Target, a PPC domain-containing protein from Haloplanus: MDARELAVRAEYRVAIEDGDDWRAAIEHVADTEGVSAAWFSGTGTVRDADVWHYDPTADEHRAVRFDEPLTVATCVGDVSVDDGDAVARPYAVLTRPSGQAVGGYLNAATAVEGTIQLRSFEEGTNQS

Starting binder, a 90-residue minibinder: SVKEIEVIIKLSNGEEIKGKLEQLSPNEFELPIEVGGRKYIIEAIIPVEDEDEEEITEETLEKARDIIEEMLKYILGDKELKVKMELQKN

This is the structural model for those sequences.
Amino acid sequence: MDARELAVRAEYRVAIEDGDDWRAAIEHVADTEGVSAAWFSGTGTVRDADVWHYDPTADEHRAVRFDEPLTVATCVGDVSVDDGDAVARPYAVLTRPSGQAVGGYLNAATAVEGTIQLRSFEEGTNQS
Amino acid sequence: SVKEIEVIIKLSNGEEIKGKLEQLSPNEFELPIEVGGRKYIIEAIIPVEDEDEEEITEETLEKARDIIEEMLKYILGDKELKVKMELQKN
Repeated sequence: MDARELAVRAEYRVAIEDGDDWRAAIEHVADTEGVSAAWFSGTGTVRDADVWHYDPTADEHRAVRFDEPLTVATCVGDVSVDDGDAVARPYAVLTRPSGQAVGGYLNAATAVEGTIQLRSFEEGTNQS
Repeated sequence: SVKEIEVIIKLSNGEEIKGKLEQLSPNEFELPIEVGGRKYIIEAIIPVEDEDEEEITEETLEKARDIIEEMLKYILGDKELKVKMELQKN
């Protein structure tokens, strides 16, 4: 088991505005605030969602683009640093206009609106 | 019924990947491809006005091409790739 202790640094409320890319908006806040580790959750409404999942039965990587509006019923994920840049990995359950739920890795989506609560962490001890 | 649409994916390095786009329903398109030993299923869900109409319009086909091209740019990391589609009826 590989466990790493983290301390809570700060919490942010992030508004994702109409026209922003969902994942990129989270990464932008993380870059701006110097976040190297975080967990986030949120809800919202998107269009043009690109959702990825792996089908282990067929050993196939599936990417599905929904050219329709979707409600983000829940989105959770983490932020880490890759090569000095913040990387967000959002996973979501979304509702189609029919009421059908779909989900997976939310690679891209154009937001209509969204609210993310982001909790940042420190990885090392500084003073206490 | 399912119709076959030939797809040519032209990568920025000059390589081509060929595939066949399948229409699974009036609003569902699926493109199976294999790249670098990985199997991908690229799907586009496009709302249509008449769900009972099975014929692909030129508008819907062009929309599917646009969507699949953008998805492939992400998946393959190739911002300059181009997708061409041609409907085959015979």

The site is an exposed strand of the target, running roughly from E60 to F66 and into a loop at D67. The binder lays its fifth strand alongside, with K39, I41, E43 and I45 making backbone hydrogen bonds to the target's H61, A63, R65 and D67. The binder's helix covers one face of this pairing and reaches the target's W52. All structures here are computed, and the effect of each swap is inferred from those predictions, not measured. Swaps are always in the binder.

## Step 1: I42A+I45L

I42 only grazes the target's A63, while I45 rests against the target's V64 and F66 and pairs its backbone with R65 and D67. Grafting I42A+I45L onto the running best, here the starting design, is predicted to loosen its grip considerably.

Both positions keep their contacts, though the binder's I75 shifts from the target's W52 to A63. Alanine and leucine both favor strands less than isoleucine does, so the pairing strand may be less well supported.

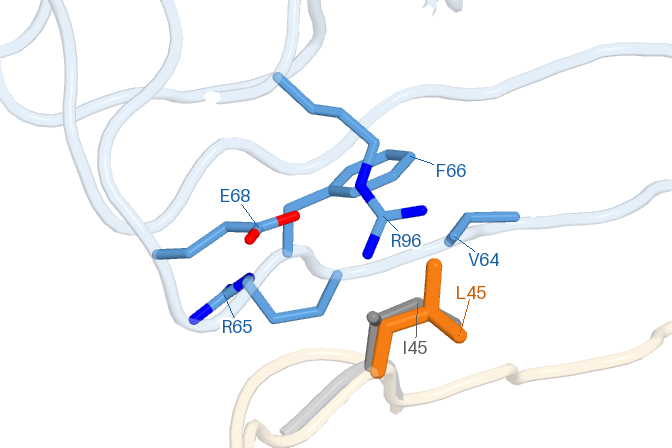
I45L beside the target's V64, R65 and F66, with the old side chain gray, the new one orange and target residues blue. Each close-up shows one of several predicted models, with close polar atoms joined by dashes; the text counts only contacts that most of the models share.

## Step 2: K39L+M71V

K39 bonds through its backbone to the target's H61, and M71 reaches from the helix onto the target's A63, V64 and R65. It would seem that K39L+M71V leaves predicted affinity much lower.

No reliable binding pose emerges. Valine may be too short to replace methionine, and it is less at home in a helix, but K39L could also be responsible.

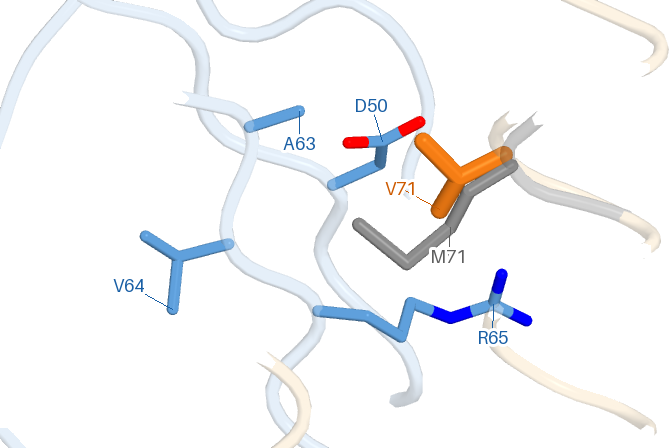
M71V laid onto the earlier pose, near the target's A63, V64 and R65.

## Step 3: E43D+I46Y+Y74F

E43 forms a salt bridge with the target's R62, lies against V64 and pairs with A63 and R65. I46 brushes the target's D67, and Y74 leans on its A108. E43D+I46Y+Y74F is expected to be severely detrimental to binding.

The complex has no dependable arrangement, so contacts offer no explanation. A shorter acid, a bulkier loop residue and a missing hydroxyl all arrive together.

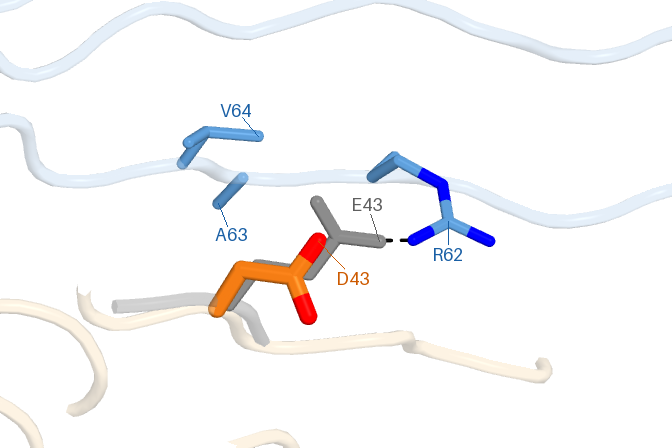
E43D with the target's R62, A63 and V64.

## Step 4: E30D+E43F+A44N

E30, on the binder's fourth strand, just reaches the target's R62, the salt-bridge partner of E43. A44 lightly touches the target's R65. What E30D+E43F+A44N produces in the prediction is far weaker binding.

The binder's placement is again uncertain. Removing one acid near R62 and shortening the other may hurt, as may putting asparagine, a poor strand former, in the middle of the pairing.

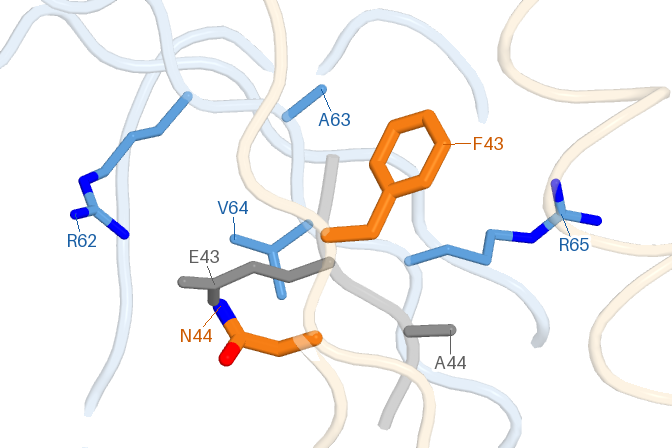
E43F+A44N laid onto the earlier pose, beside the target's R62 through R65.

## Step 5: E43Q+P47N+D52N

Alongside E43 and its bridge to the target's R62, this step changes two loop residues: P47, which sits against the target's D67, and the binder's D52, which has no lasting contact. Relative to the running best, E43Q+P47N+D52N makes the modelled interaction neither stronger nor weaker, and it is not kept.

Q43 loses the salt bridge but retains the backbone bonds and the contact with V64. N47 still meets D67, N52 stays clear, and the binder's K39 now lies against the target's E60. The bridge looks dispensable, unless the other changes compensate.

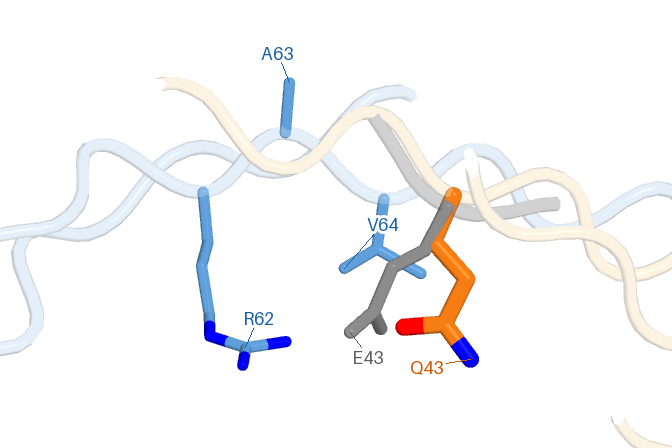
E43Q with the target's R62, A63 and V64.

## Step 6: E43G+E70Q

Here E43 gives up the entire side chain that meets the target's R62 and V64, and E70 is a helix residue skimming the target's R65. My guess from the prediction is that E43G+E70Q leaves binding about unchanged, so the starting design stays.

G43 keeps its backbone bonds to A63 and R65, Q70 loses touch with the target, and K39 again meets E60. I infer that position 43 contributes mainly through its backbone.

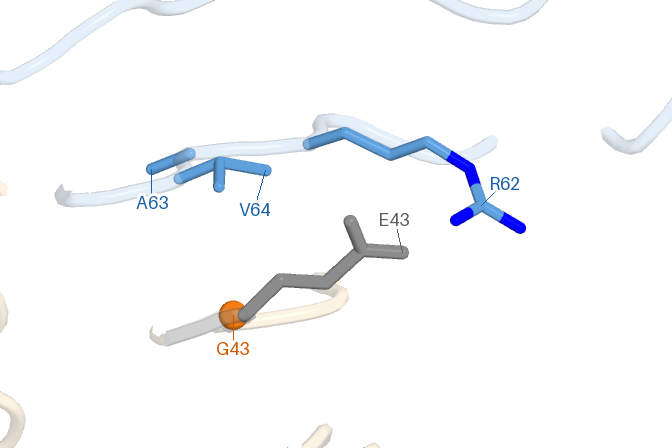
E43G with the target's R62, A63 and V64.

## Step 7: P47D+I67V+E70N

P47 contacts the target's D67, the binder's I67 lies over both R65 and D67, and E70 skims R65. Grafting P47D+I67V+E70N onto the running best greatly loosens its computed grip.

No convincing pose remains. D47 would put a negative charge beside the target's D67, while valine and asparagine could both weaken the helix. Any of these might account for the loss.

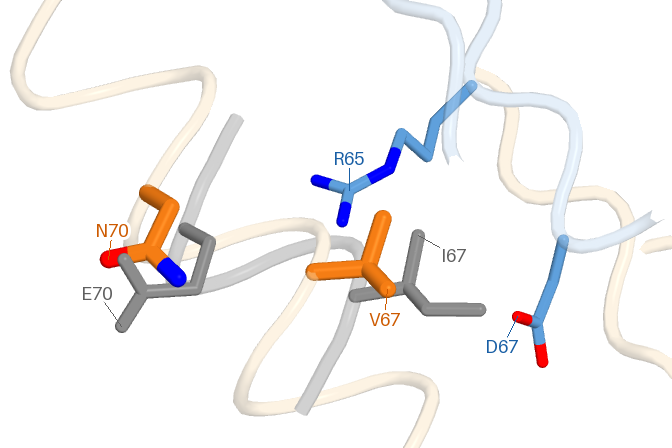
I67V+E70N with the target's R65 and D67.

## Step 8: I41V+P47N

I41 lies against the target's E60 and R62 and pairs with H61 and A63, while P47 meets the target's D67. It would seem that I41V+P47N leaves predicted affinity higher, and this becomes the running best.

V41 and N47 preserve those contacts. The binder's K39 meets the target's E60, and its E70 gains a salt bridge with R65. Valine keeps the beta-branched shape that strands favor with one carbon fewer, perhaps letting the strands settle together. P47N brought no net gain in step 5, which points toward I41V without isolating it.

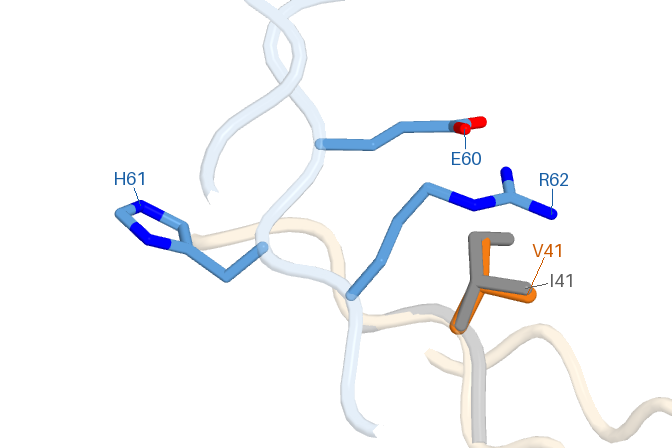
I41V with the target's E60, H61 and R62.

## Step 9: V41E+I45L

V41 sits against the target's E60 and R62, and I45 against its V64 and F66. V41E+I45L is likely, relative to the running best, to be highly detrimental to modelled binding.

The backbone pairing survives, but E41 brings its negative charge close to the target's E60, a plausible source of repulsion. L45 keeps the old contacts, yet it has now appeared in two large losses and may share the blame.

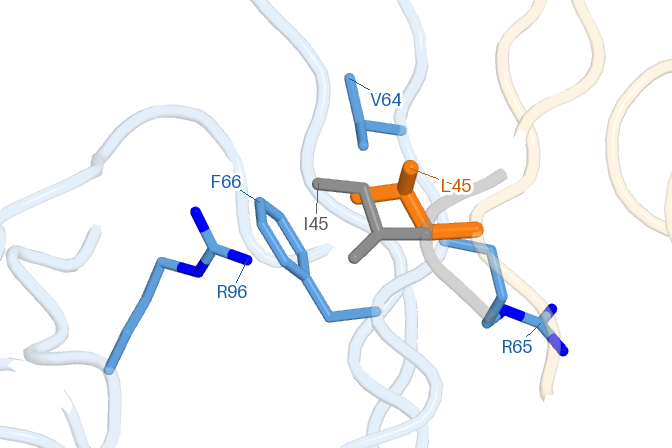
I45L with the target's V64, R65, F66 and R96.

## Step 10: E43D+I46L+Y74G

E43 bridges to the target's R62, and I46 brushes its D67. Y74 now makes only glancing contact with the target's R23, D50, W52 and N107. What E43D+I46L+Y74G produces is tighter predicted binding, and all three swaps are carried forward.

D43 retains the salt bridge, the backbone bonds and the contact with V64. L46 still brushes D67, and G74 only grazes W52. Removing a bulky, loosely engaged ring may let the helix sit better, though the contacts don't establish that. E43D was also in step 3, so that loss probably came from its companions or the background.

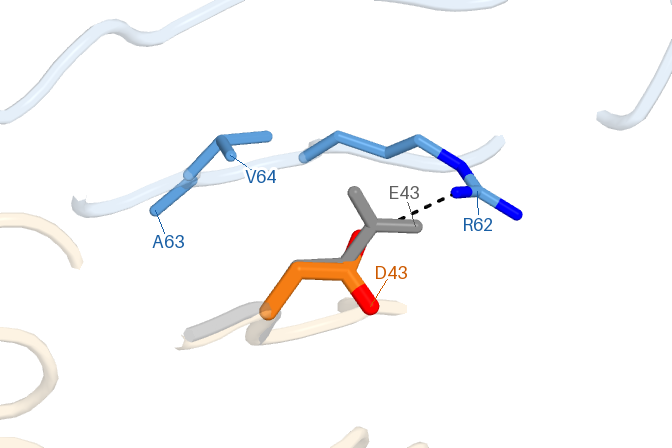
E43D with the target's R62, A63 and V64.

## Step 11: E30P+I45P+I75K

In the running best, E30 has a salt bridge with the target's R62. I45 pairs with R65 and D67 and touches F66, and I75 nestles against the target's W52 and A63. Relative to this design, E30P+I45P+I75K makes the computed interaction far weaker.

There is no trustworthy pose. Proline lacks the backbone NH used in strand pairing, and here it enters two strands. Lysine also puts a charge on a hydrophobic patch, so there are several likely causes.

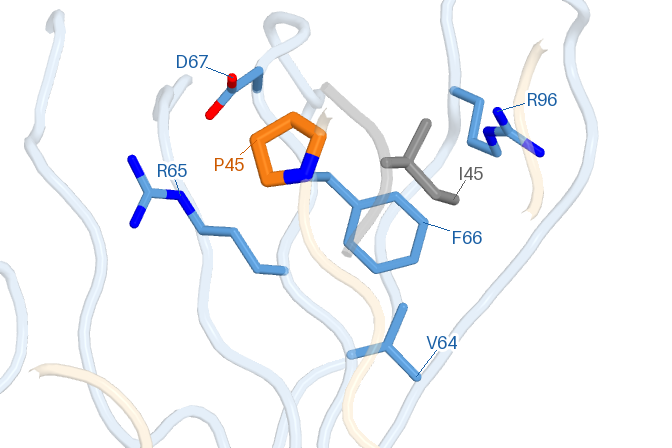
I45P laid onto the earlier pose, near the target's V64 through D67.

## Step 12: R38K+I45V+M71F

R38 lightly touches the target's H61, I45 meets its F66, and M71 covers its A63 through R65. My guess from the prediction is that R38K+I45V+M71F weakens binding substantially.

K38 loses contact, while V45 keeps the old ones. F71 additionally reaches the target's D50, but the binder's I75 comes off A63. The rigid ring may prop the helix away where flexible methionine fits, although the other swaps could contribute.

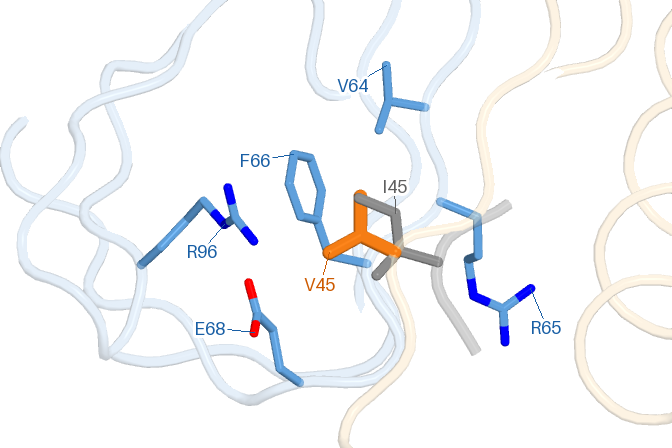
I45V with the target's V64, R65 and F66.

## Step 13: K39R+I45V+I75Y

K39 meets the target's E60 and pairs with H61, I45 pairs with its R65 and D67, and I75 touches its W52 and A63. Grafting K39R+I45V+I75Y onto the running best is predicted to loosen its grip sharply.

R39 gains a salt bridge with E60, but V45 loses its backbone bonds and only skims R65. Y75 keeps W52 and trades A63 for the target's Y105. Since V45 stayed paired in step 12, I suspect the larger tyrosine shifts the binder and peels away that end of the strand.

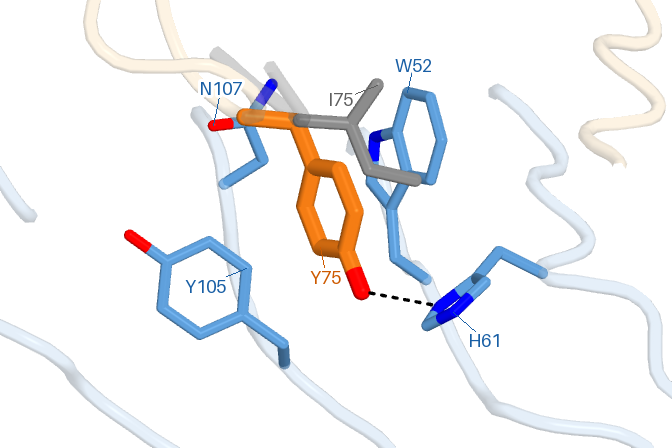
I75Y, with the old binder laid onto the new pose, near the target's W52, H61 and Y105.

## Step 14: Y40F+I45A+K63G

Y40 rests on the target's H61, I45 meets its F66, and the binder's K63 forms a salt bridge with the target's D67. It would seem that Y40F+I45A+K63G leaves predicted affinity about where it was, and the running best stands.

F40 still rests on H61, suggesting the hydroxyl is unnecessary. A45 keeps the backbone bond to R65 and touches D67, but loses F66 and the bond to D67. G63 makes no lasting contact, while the binder's N27 picks up a hydrogen bond to D67, perhaps compensating. Evidently position 45 need not be large or branched in this setting.

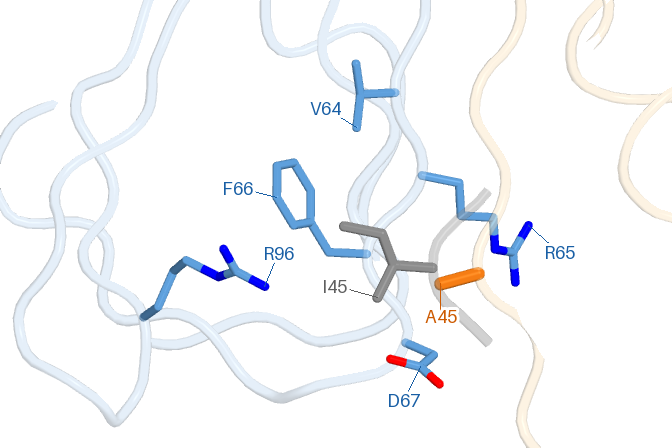
I45A with the target's V64 through D67.

## Step 15: V41I+I45F+G74P

V41 touches the target's E60 and R62, I45 its F66, and G74 grazes its W52. V41I+I45F+G74P is expected to be strongly detrimental to binding, relative to the running best.

I41 keeps the same contacts, F45 adds the target's V64 and R96, and P74 presses on W52. However, the binder's I75 again leaves the target's A63. Proline may distort the helix right beside I75, and the reversal at 41 or the bulk at 45 may add to the cost.

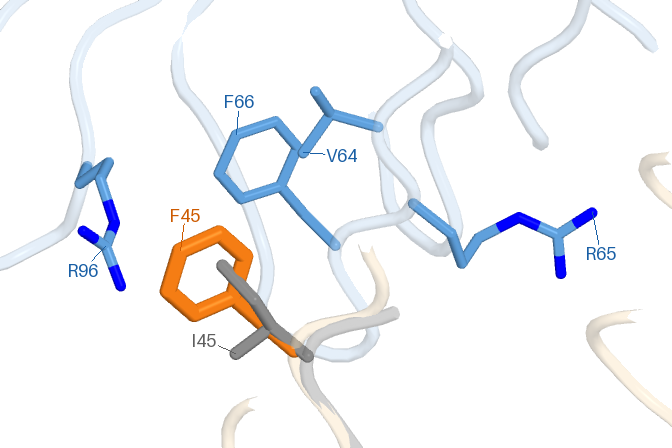
I45F with the target's V64, F66 and R96.

## Step 16: E30D+L46A+I75V

E30 bridges to the target's R62, L46 brushes its D67, and I75 spans its W52 and A63. What E30D+L46A+I75V produces in the prediction is much weaker binding.

A46 still brushes D67, but D30 no longer reaches the target, and V75 holds only W52. Both of these side chains are one carbon shorter, and lost reach is the likely problem.

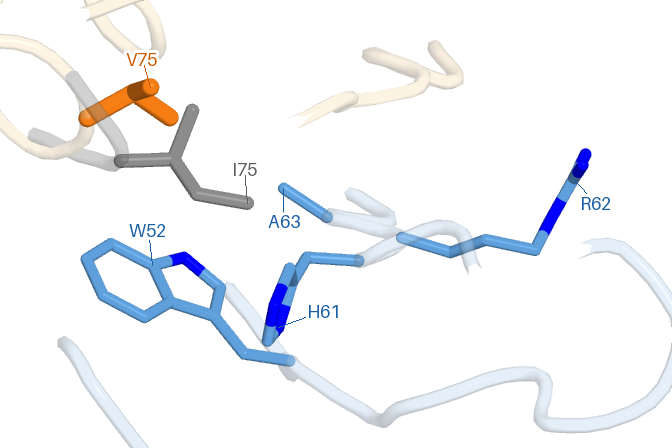
I75V with the target's W52, H61, R62 and A63.

## The resulting design

The best design comes from step 10, carries I41V+E43D+I46L+P47N+Y74G, and is predicted to bind far better than the start, with a confidently modelled interface.

Final sequence: SVKEIEVIIKLSNGEEIKGKLEQLSPNEFELPIEVGGRKYVIDAILNVEDEDEEEITEETLEKARDIIEEMLKGILGDKELKVKMELQKN

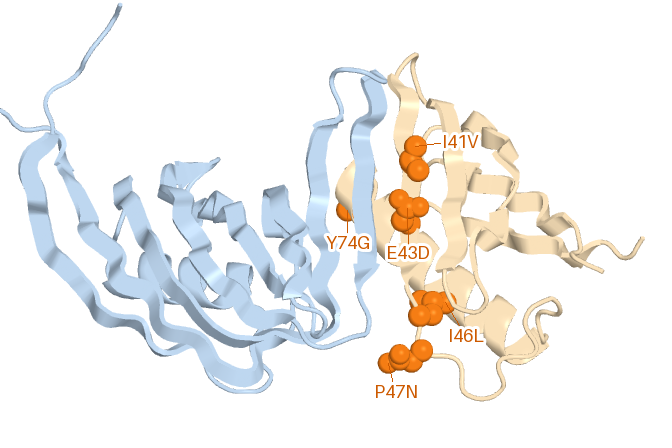
The whole final complex, with the target pale blue, the binder pale orange and the side chains that differ from the start as orange spheres.

## What this target wants

The predictions favor a binder strand paired along the target's H61 to D67, using the backbones of binder positions 39, 41, 43 and 45, with N47 adding a bond to D67. Position 41 does best with a compact, uncharged valine, and 40 accepts tyrosine or phenylalanine against the target's H61. Position 43 tolerates glutamate, aspartate, glutamine or glycine. At 45, isoleucine is the safest choice and alanine is tolerated, while designs with leucine, valine, phenylalanine or proline all fare much worse, always alongside other swaps.

On the binder's helix, the predictions favor medium-sized hydrophobic side chains: I67 on the target's R65, M71 across A63 to R65, and I75 touching both W52 and A63. Position 74 needs no side chain. Around this core, the binder's E30 and D43 complement the target's R62, and its K63 meets the target's D67, though the bridges from 43 and 63 appear replaceable.

The changes to avoid are acids facing the target's E60 or D67, proline in the strands or at 74, and larger, smaller or charged replacements for M71 and I75. These are inferences from combined swaps, but they agree that extra contacts are seldom worth disturbing the strand pairing or the seat of the helix.